# A minibinder against a Bacteroidota alanine acetyltransferase

The target was an alanine acetyltransferase from Bacteroidota, possibly a single domain of the full protein. Its site comprised a helical face, the neighboring loops and several strands.

Target sequence: MLTFTFDPFPIITTERLVLRDVRHSDRDDLFLIRSDEETMKYIPRPIAKTPEDITPVIQMVQDFVTANERINWAITEKGSDKLIGMIGYVRVLPDSHRAEIGYVLNKAYHRTGIMMEALKAVMDYGFEGMKLHSVEAVINPENTASCRLVEKYGFTKDAYFRDYINHNDRFVDAVVYSFLKNKG

Starting sequence of the 72-residue minibinder: MSAREELEAMLRRHEATPSDDEQDYRFFASVFRRLDENGLSVDDLLALVDNMSPSIRDAARKYLNKHYRPFI

In silico complex, binder last:
Amino acid sequence: MLTFTFDPFPIITTERLVLRDVRHSDRDDLFLIRSDEETMKYIPRPIAKTPEDITPVIQMVQDFVTANERINWAITEKGSDKLIGMIGYVRVLPDSHRAEIGYVLNKAYHRTGIMMEALKAVMDYGFEGMKLHSVEAVINPENTASCRLVEKYGFTKDAYFRDYINHNDRFVDAVVYSFLKNKG
Amino acid sequence: MSAREELEAMLRRHEATPSDDEQDYRFFASVFRRLDENGLSVDDLLALVDNMSPSIRDAARKYLNKHYRPFI
Repeated sequence: MLTFTFDPFPIITTERLVLRDVRHSDRDDLFLIRSDEETMKYIPRPIAKTPEDITPVIQMVQDFVTANERINWAITEKGSDKLIGMIGYVRVLPDSHRAEIGYVLNKAYHRTGIMMEALKAVMDYGFEGMKLHSVEAVINPENTASCRLVEKYGFTKDAYFRDYINHNDRFVDAVVYSFLKNKG
Repeated sequence: MSAREELEAMLRRHEATPSDDEQDYRFFASVFRRLDENGLSVDDLLALVDNMSPSIRDAARKYLNKHYRPFI
């Protein structure tokens, strides 16, 4: 069974980005993402109605990190403290050396290469820092942008499950993509 | 009394009662069943426990970590 420690928080710096801990000061920036119907279309969580809806979400994200159970990064650009997205291991299976990756990006930053840059950095951390054997992404097949992102990184489409997820009393399919250490 | 108000009362009663890990697990299993039956979301639960003791928040987190796949 793998063990992790996220203290001190593993801040990652890339060419354009700083991936840092999610903070309560990110509330309004995260609200812009979580209140946007287009962005949340394939995420089975309620649309946020007020910034106050975000506070308990941030607290639970922080609690998971403090417990060394899950980890999420705020995506920021160098020189800015604005949260423009989130990326992280949204489910971790230490016994299997496996994690599920999840991400969201403010739509103003789509098609800029930012999410691919963040994905590469977080995958490197997962394999080298967390000693993961594999990473998976569970994606609604209608979310073609997300499917293309992980395919471009090199994930393999390993499974397709019919009616896998209950999204607001509608059952939707899921495609499971995987990336194995040293095999792709 | 609304389903959310009933859930809050249920959580407050559990918060006020000493409990071990097995009792917390059984309690949160029943909480999650009630969420589904009453059209409440995990976000409703998060909002309620955020205003409660560290011990009940910790118990909620442990249950969520084991049984809930949040999408970002």

Nothing here was measured experimentally; both the structures and the effects on binding were computational predictions. Each step was made on, and compared with, the best design so far, called the parent sequence.

## Helix 3 and the target's helical face

Step 1 changed binder aspartate 36 to histidine and aspartate 50 to leucine, and the predicted verdict on binding was favorable. Position 36, in helix 2, had no lasting contact with the target before or after. In helix 3, Asp50 had rested against target Pro56, while Leu50 reached target Gln59 as well. Leucine probably suited the nonpolar proline ring better than a carboxylate did, although the two mutations were not tested separately. Both entered the parent sequence.

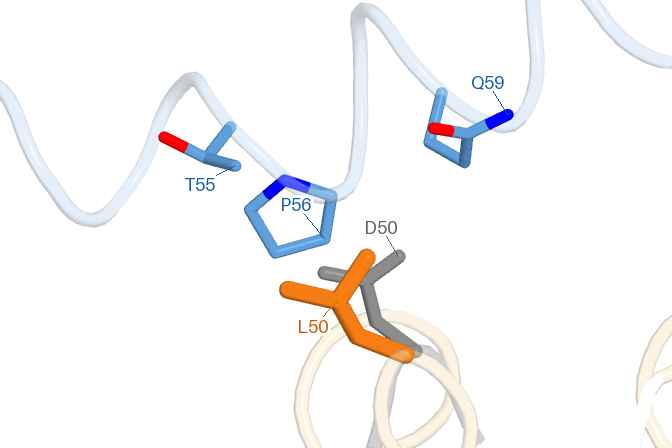
Binder aspartate 50 (gray) to leucine (orange), with target Thr55, Pro56 and Gln59 in blue. The close-ups each come from a single predicted structure, whose polar contacts are dashed; the discussion ignores those that don't recur across predictions.

Step 2, leucine 46 to tryptophan with leucine 50 to valine, seemed in the model to hurt binding and was dropped. Binder Leu46 had lain against target Pro56, Val57 and Met60; the tryptophan instead met Gln59, Met60 and Asp63, hydrogen-bonding to the last. Binder Val50 retained only target Gln59. Elsewhere, binder Val42 picked up target Met60 and binder Ala47 target Pro56, but binder Asp43 lost target Pro46, and binder Arg61 and Leu64 both lost Met60. The altered bulk may have reseated the binder along the helix.

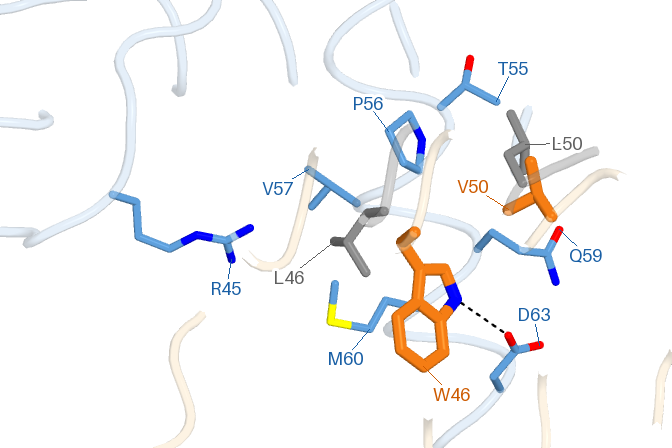
Binder leucine 46 to tryptophan and leucine 50 to valine, near target Pro56, Val57, Gln59, Met60 and Asp63.

## The C-terminal loop and helix 4

In step 3, isoleucine 72 to leucine left the binder's predicted hold about as it was. At the chain's end, Ile72 had only grazed target Arg34, Arg45 and Met86, whereas Leu72 made a backbone hydrogen bond with Arg34. That bond brought no evident advantage, and isoleucine stayed.

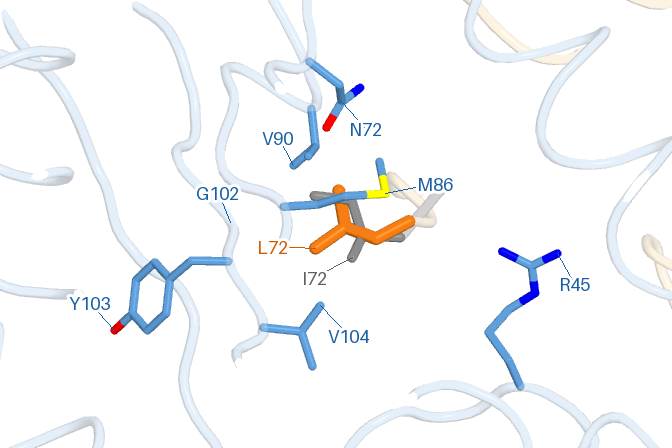
Binder isoleucine 72 to leucine, with target Arg45, Met86, Val90 and Tyr103.

Once arginine 61 to leucine was introduced in step 4, the computed interaction weakened greatly. From binder helix 4, Arg61 had lain across target Met60, Asp63, Phe64 and Ala67 and formed a salt bridge with Glu69. Leucine offered hydrocarbon without the reach or charge, a plausible cause, but the variant could not be placed reliably on the target and was discarded.

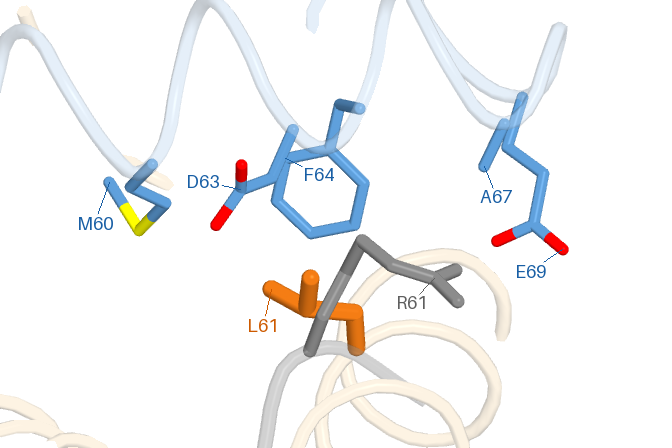
Binder arginine 61 to leucine, beside target Met60, Asp63, Phe64, Ala67 and Glu69.

The step 5 variant, arginine 61 to tryptophan, was predicted to be far less able to bind. Again no trustworthy arrangement emerged, so its contacts could not be read. A large aromatic ring apparently could not replace a flexible, charged side chain, and the parent sequence kept arginine.

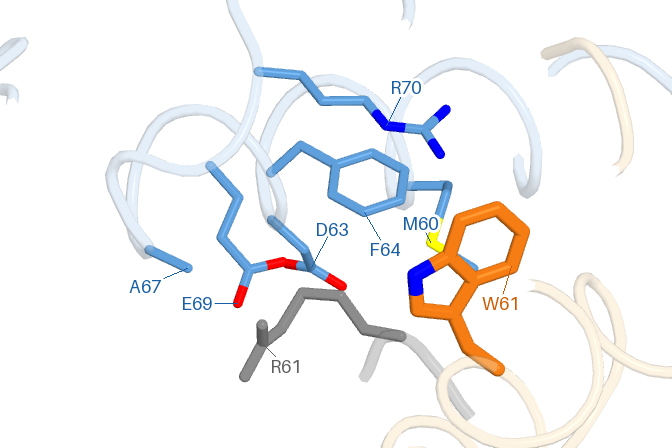
Binder arginine 61 to tryptophan, near target Met60, Asp63, Phe64, Glu69 and Arg70.

In step 6, the modelled effect of proline 70 to glycine on binding was positive, and glycine was carried forward. In the binder's terminal loop, Pro70 had leaned on target Pro44, while Gly70 merely brushed target Arg70 and Val90. These contacts did not explain the gain; perhaps glycine let the loop adopt a backbone shape that better placed its neighbors.

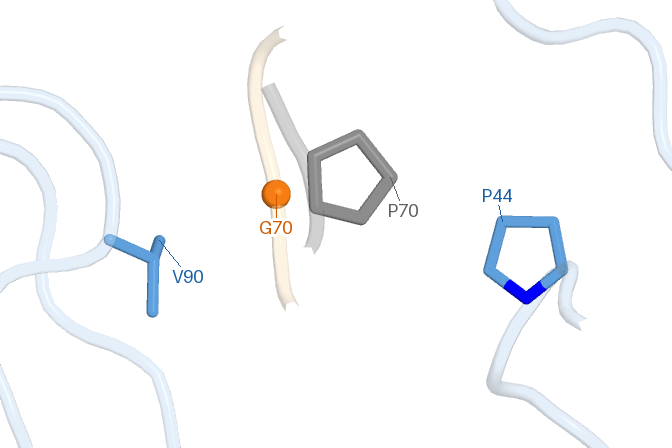
Binder proline 70 to glycine, with target Pro44 and Val90.

For step 7, arginine 61 to lysine with phenylalanine 71 to methionine, the computed verdict was strongly unfavorable. Binder Lys61 kept the salt bridge to target Glu69 and most of the packing, but lost target Ala67. Binder Met71 preserved a backbone hydrogen bond with target Arg45 and added contacts with Met86, Val90 and Tyr103 on the target's strands. The extra packing did not rescue the pair, and neither mutation was kept.

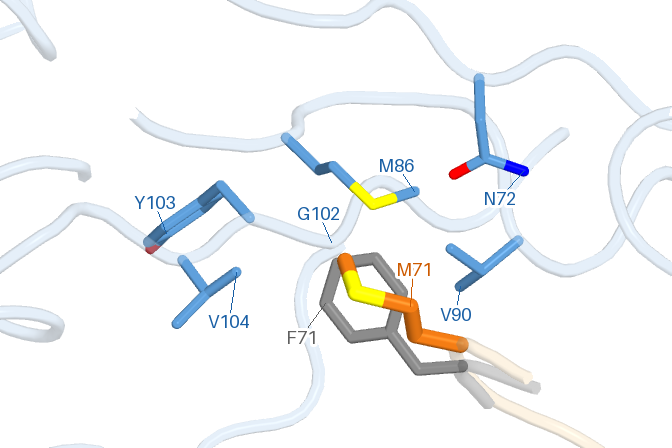
Binder phenylalanine 71 to methionine, near target Met86, Val90, Gly102 and Tyr103.

Step 8, arginine 61 to lysine with phenylalanine 71 to tyrosine, appeared to hurt predicted binding severely and was set aside. The lysine again missed target Ala67, while binder Tyr71 rested against target Arg45 without the earlier backbone hydrogen bond. Suspicion fell on the shared lysine, though neither pair isolated it.

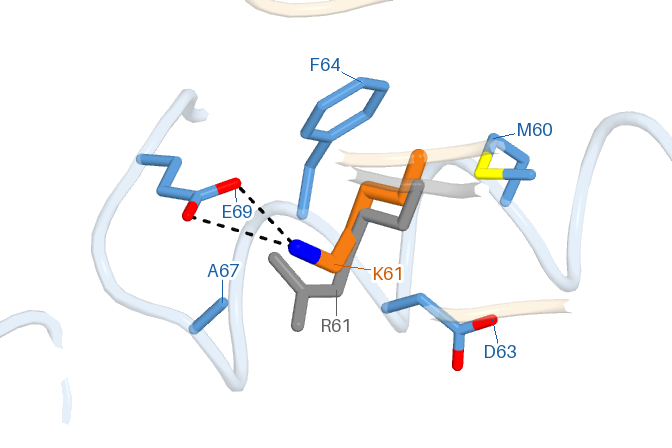
Binder arginine 61 to lysine, with target Met60, Asp63, Phe64, Ala67 and Glu69.

In step 9, glycine 70 to glutamine left the modelled hold looser, so glycine remained. Binder Gln70 packed against target Arg45, where glycine had only skimmed target Arg70 and Val90. Proline and glutamine had thus both made more contact yet fared worse, suggesting that backbone freedom or small size mattered more here.

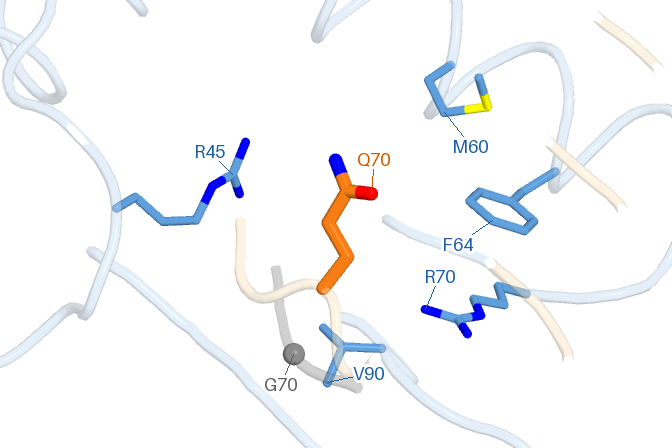
Binder glycine 70 to glutamine, near target Arg45, Met60, Phe64, Arg70 and Val90.

With alanine 47 to glycine and isoleucine 72 to leucine introduced in step 10, the predicted interaction persisted essentially unaltered, and neither was adopted. Binder position 47, in helix 3, hardly met target Pro56 with either residue. This time Ile72 had the backbone hydrogen bond with target Arg34, and Leu72 only grazed target Arg34, Arg45 and Met86. The reversal from step 3 suggested a chain end with several comparable placements.

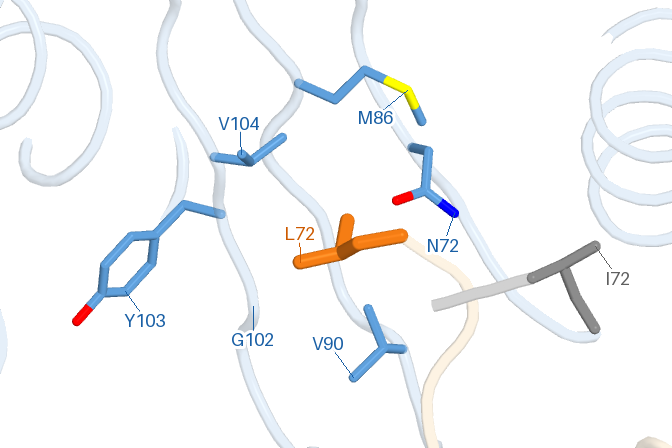
Binder isoleucine 72 to leucine, with the old binder superposed on the new pose, near target Met86, Val90 and Tyr103.

## Helix 4 and the loop at target Glu69

The step 11 variant, arginine 61 to lysine alone, was expected to be much less able to bind and was rejected. Here the lysine retained all of arginine's partners, including target Ala67 and the Glu69 salt bridge, so no missing contact explained the loss. Arginine's broad, flat guanidinium may have packed and hydrogen-bonded better than lysine's compact ammonium group. Lysine by itself could therefore have accounted for steps 7 and 8, leaving the position 71 mutations unresolved.

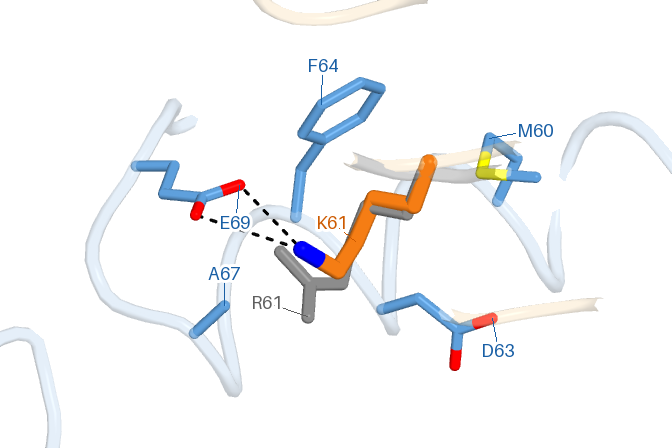
Binder arginine 61 to lysine, beside target Met60, Asp63, Phe64, Ala67 and Glu69.

In step 12, asparagine 65 to serine had a negative effect on computed binding and was not kept. Binder Asn65, in helix 4, had packed against target Phe64 and Glu69 and made both backbone and side-chain hydrogen bonds with target Arg70. Serine kept Phe64 and the backbone bond, traded packing on Glu69 for a hydrogen bond, and lost the other bond to Arg70, possibly for lack of reach.

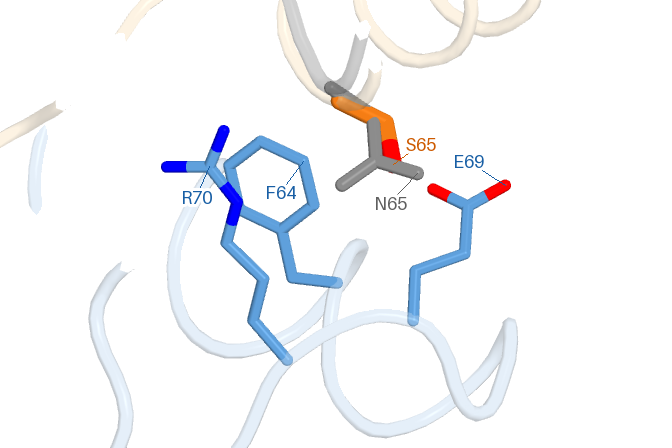
Binder asparagine 65 to serine, with target Phe64, Glu69 and Arg70.

For arginine 61 to asparagine, step 13, the predicted verdict was heavily unfavorable, and arginine stayed. Binder Asn61 hydrogen-bonded to target Asp63 and touched Phe64, but lost Met60, Ala67 and the Glu69 salt bridge. Binder Leu64 also came away from target Met60. A short, neutral amide seemed unable to span this patch.

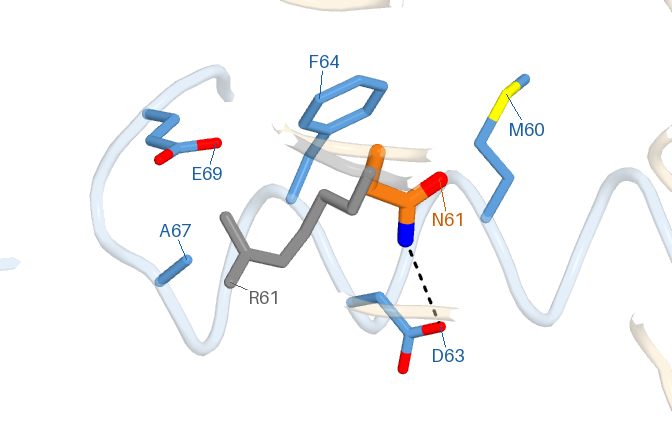
Binder arginine 61 to asparagine, near target Met60, Asp63, Phe64, Ala67 and Glu69.

Step 14, asparagine 65 to histidine, seemed to hurt modelled binding and was dropped. Histidine reproduced the packing on target Phe64 and Glu69 and the hydrogen bonding to Arg70, so the contacts gave no explanation. Taken with serine, it suggested that asparagine's particular size and geometry mattered beyond simply reaching Arg70.

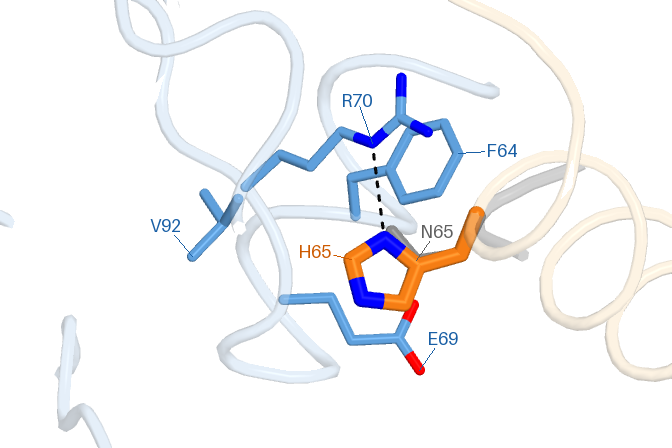
Binder asparagine 65 to histidine, with target Phe64, Glu69, Arg70 and Val92.

## Helices 3 and 4 along the target helix

In step 15, leucine 50 to tyrosine made the predicted hold tighter, and tyrosine joined the parent sequence. Binder Tyr50 kept leucine's contacts with target Pro56 and Gln59 and extended to Thr55. Its ring probably covered more of the helix surface, with a hydroxyl compatible with the polar surroundings.

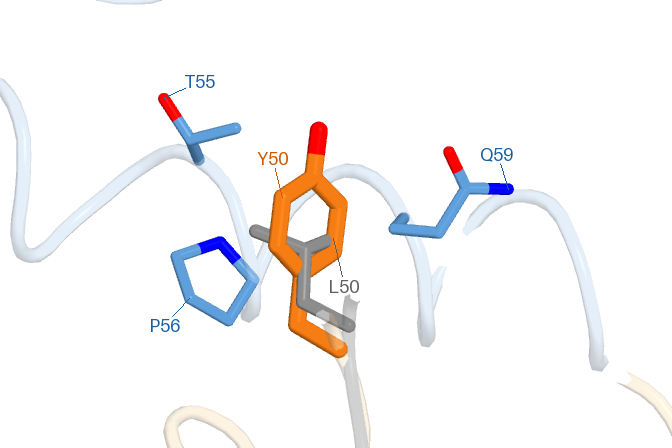
Binder leucine 50 to tyrosine, beside target Thr55, Pro56 and Gln59.

Once leucine 64 to asparagine and asparagine 65 to valine were introduced in step 16, the computed interaction weakened sharply, and both were discarded. Binder Asn64 lost leucine's packing on target Met60 and its backbone hydrogen bond with Arg70, only brushing Phe64 and Arg70. Binder Val65 retained just target Phe64. Binder Arg61 also lost target Ala67, and binder Ile72 replaced Phe71 against target Met86 and Val90. The end of helix 4 appeared to have lost its anchorage, though neither mutation could be blamed alone.

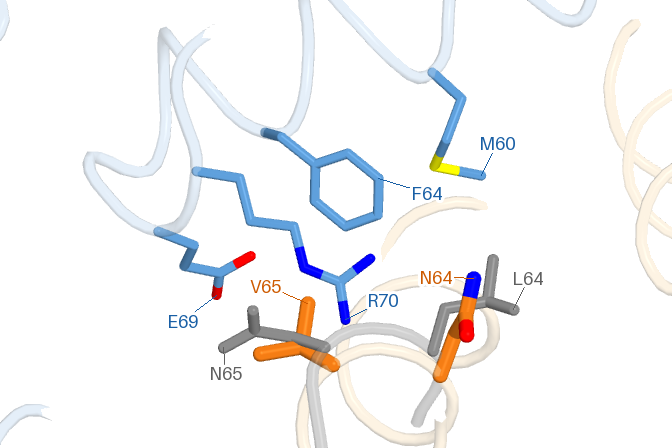
Binder leucine 64 to asparagine and asparagine 65 to valine, with target Met60, Phe64, Glu69 and Arg70.

## The whole interface

The best design came from step 15 and differed from the start by His36, Tyr50 and Gly70. It was predicted to bind far better than the starting design, with a confidently modelled interface.

Final sequence: MSAREELEAMLRRHEATPSDDEQDYRFFASVFRRLHENGLSVDDLLALVYNMSPSIRDAARKYLNKHYRGFI

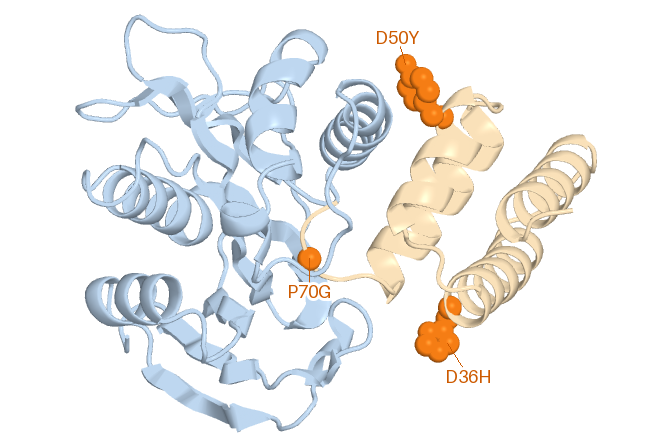
The final complex, with the target pale blue, the binder pale orange and side chains differing from the start as orange spheres.

The predictions favored arginine at binder position 61, lying across target Met60 and Phe64 and pairing with Glu69; leucine, tryptophan, asparagine and even lysine were all costly. Nearby, they preferred asparagine at 65 to serine or histidine, with binder Leu64 and Tyr68 adding backbone hydrogen bonds to target Arg70. In helix 3 they favored tyrosine at 50, over target Thr55, Pro56 and Gln59. Combinations to avoid were binder Trp46 with Val50, and Asn64 with Val65.

In the terminal loop, the predictions favored glycine at 70 over proline or glutamine and accepted either isoleucine or leucine at 72, while binder Phe71 supplied hydrophobic packing on the target's strands. Salt bridges from binder Asp43 to target Arg34 and Arg45, and from binder Arg69 to target Glu100, completed the modelled charge pairing, although neither binder position was mutated.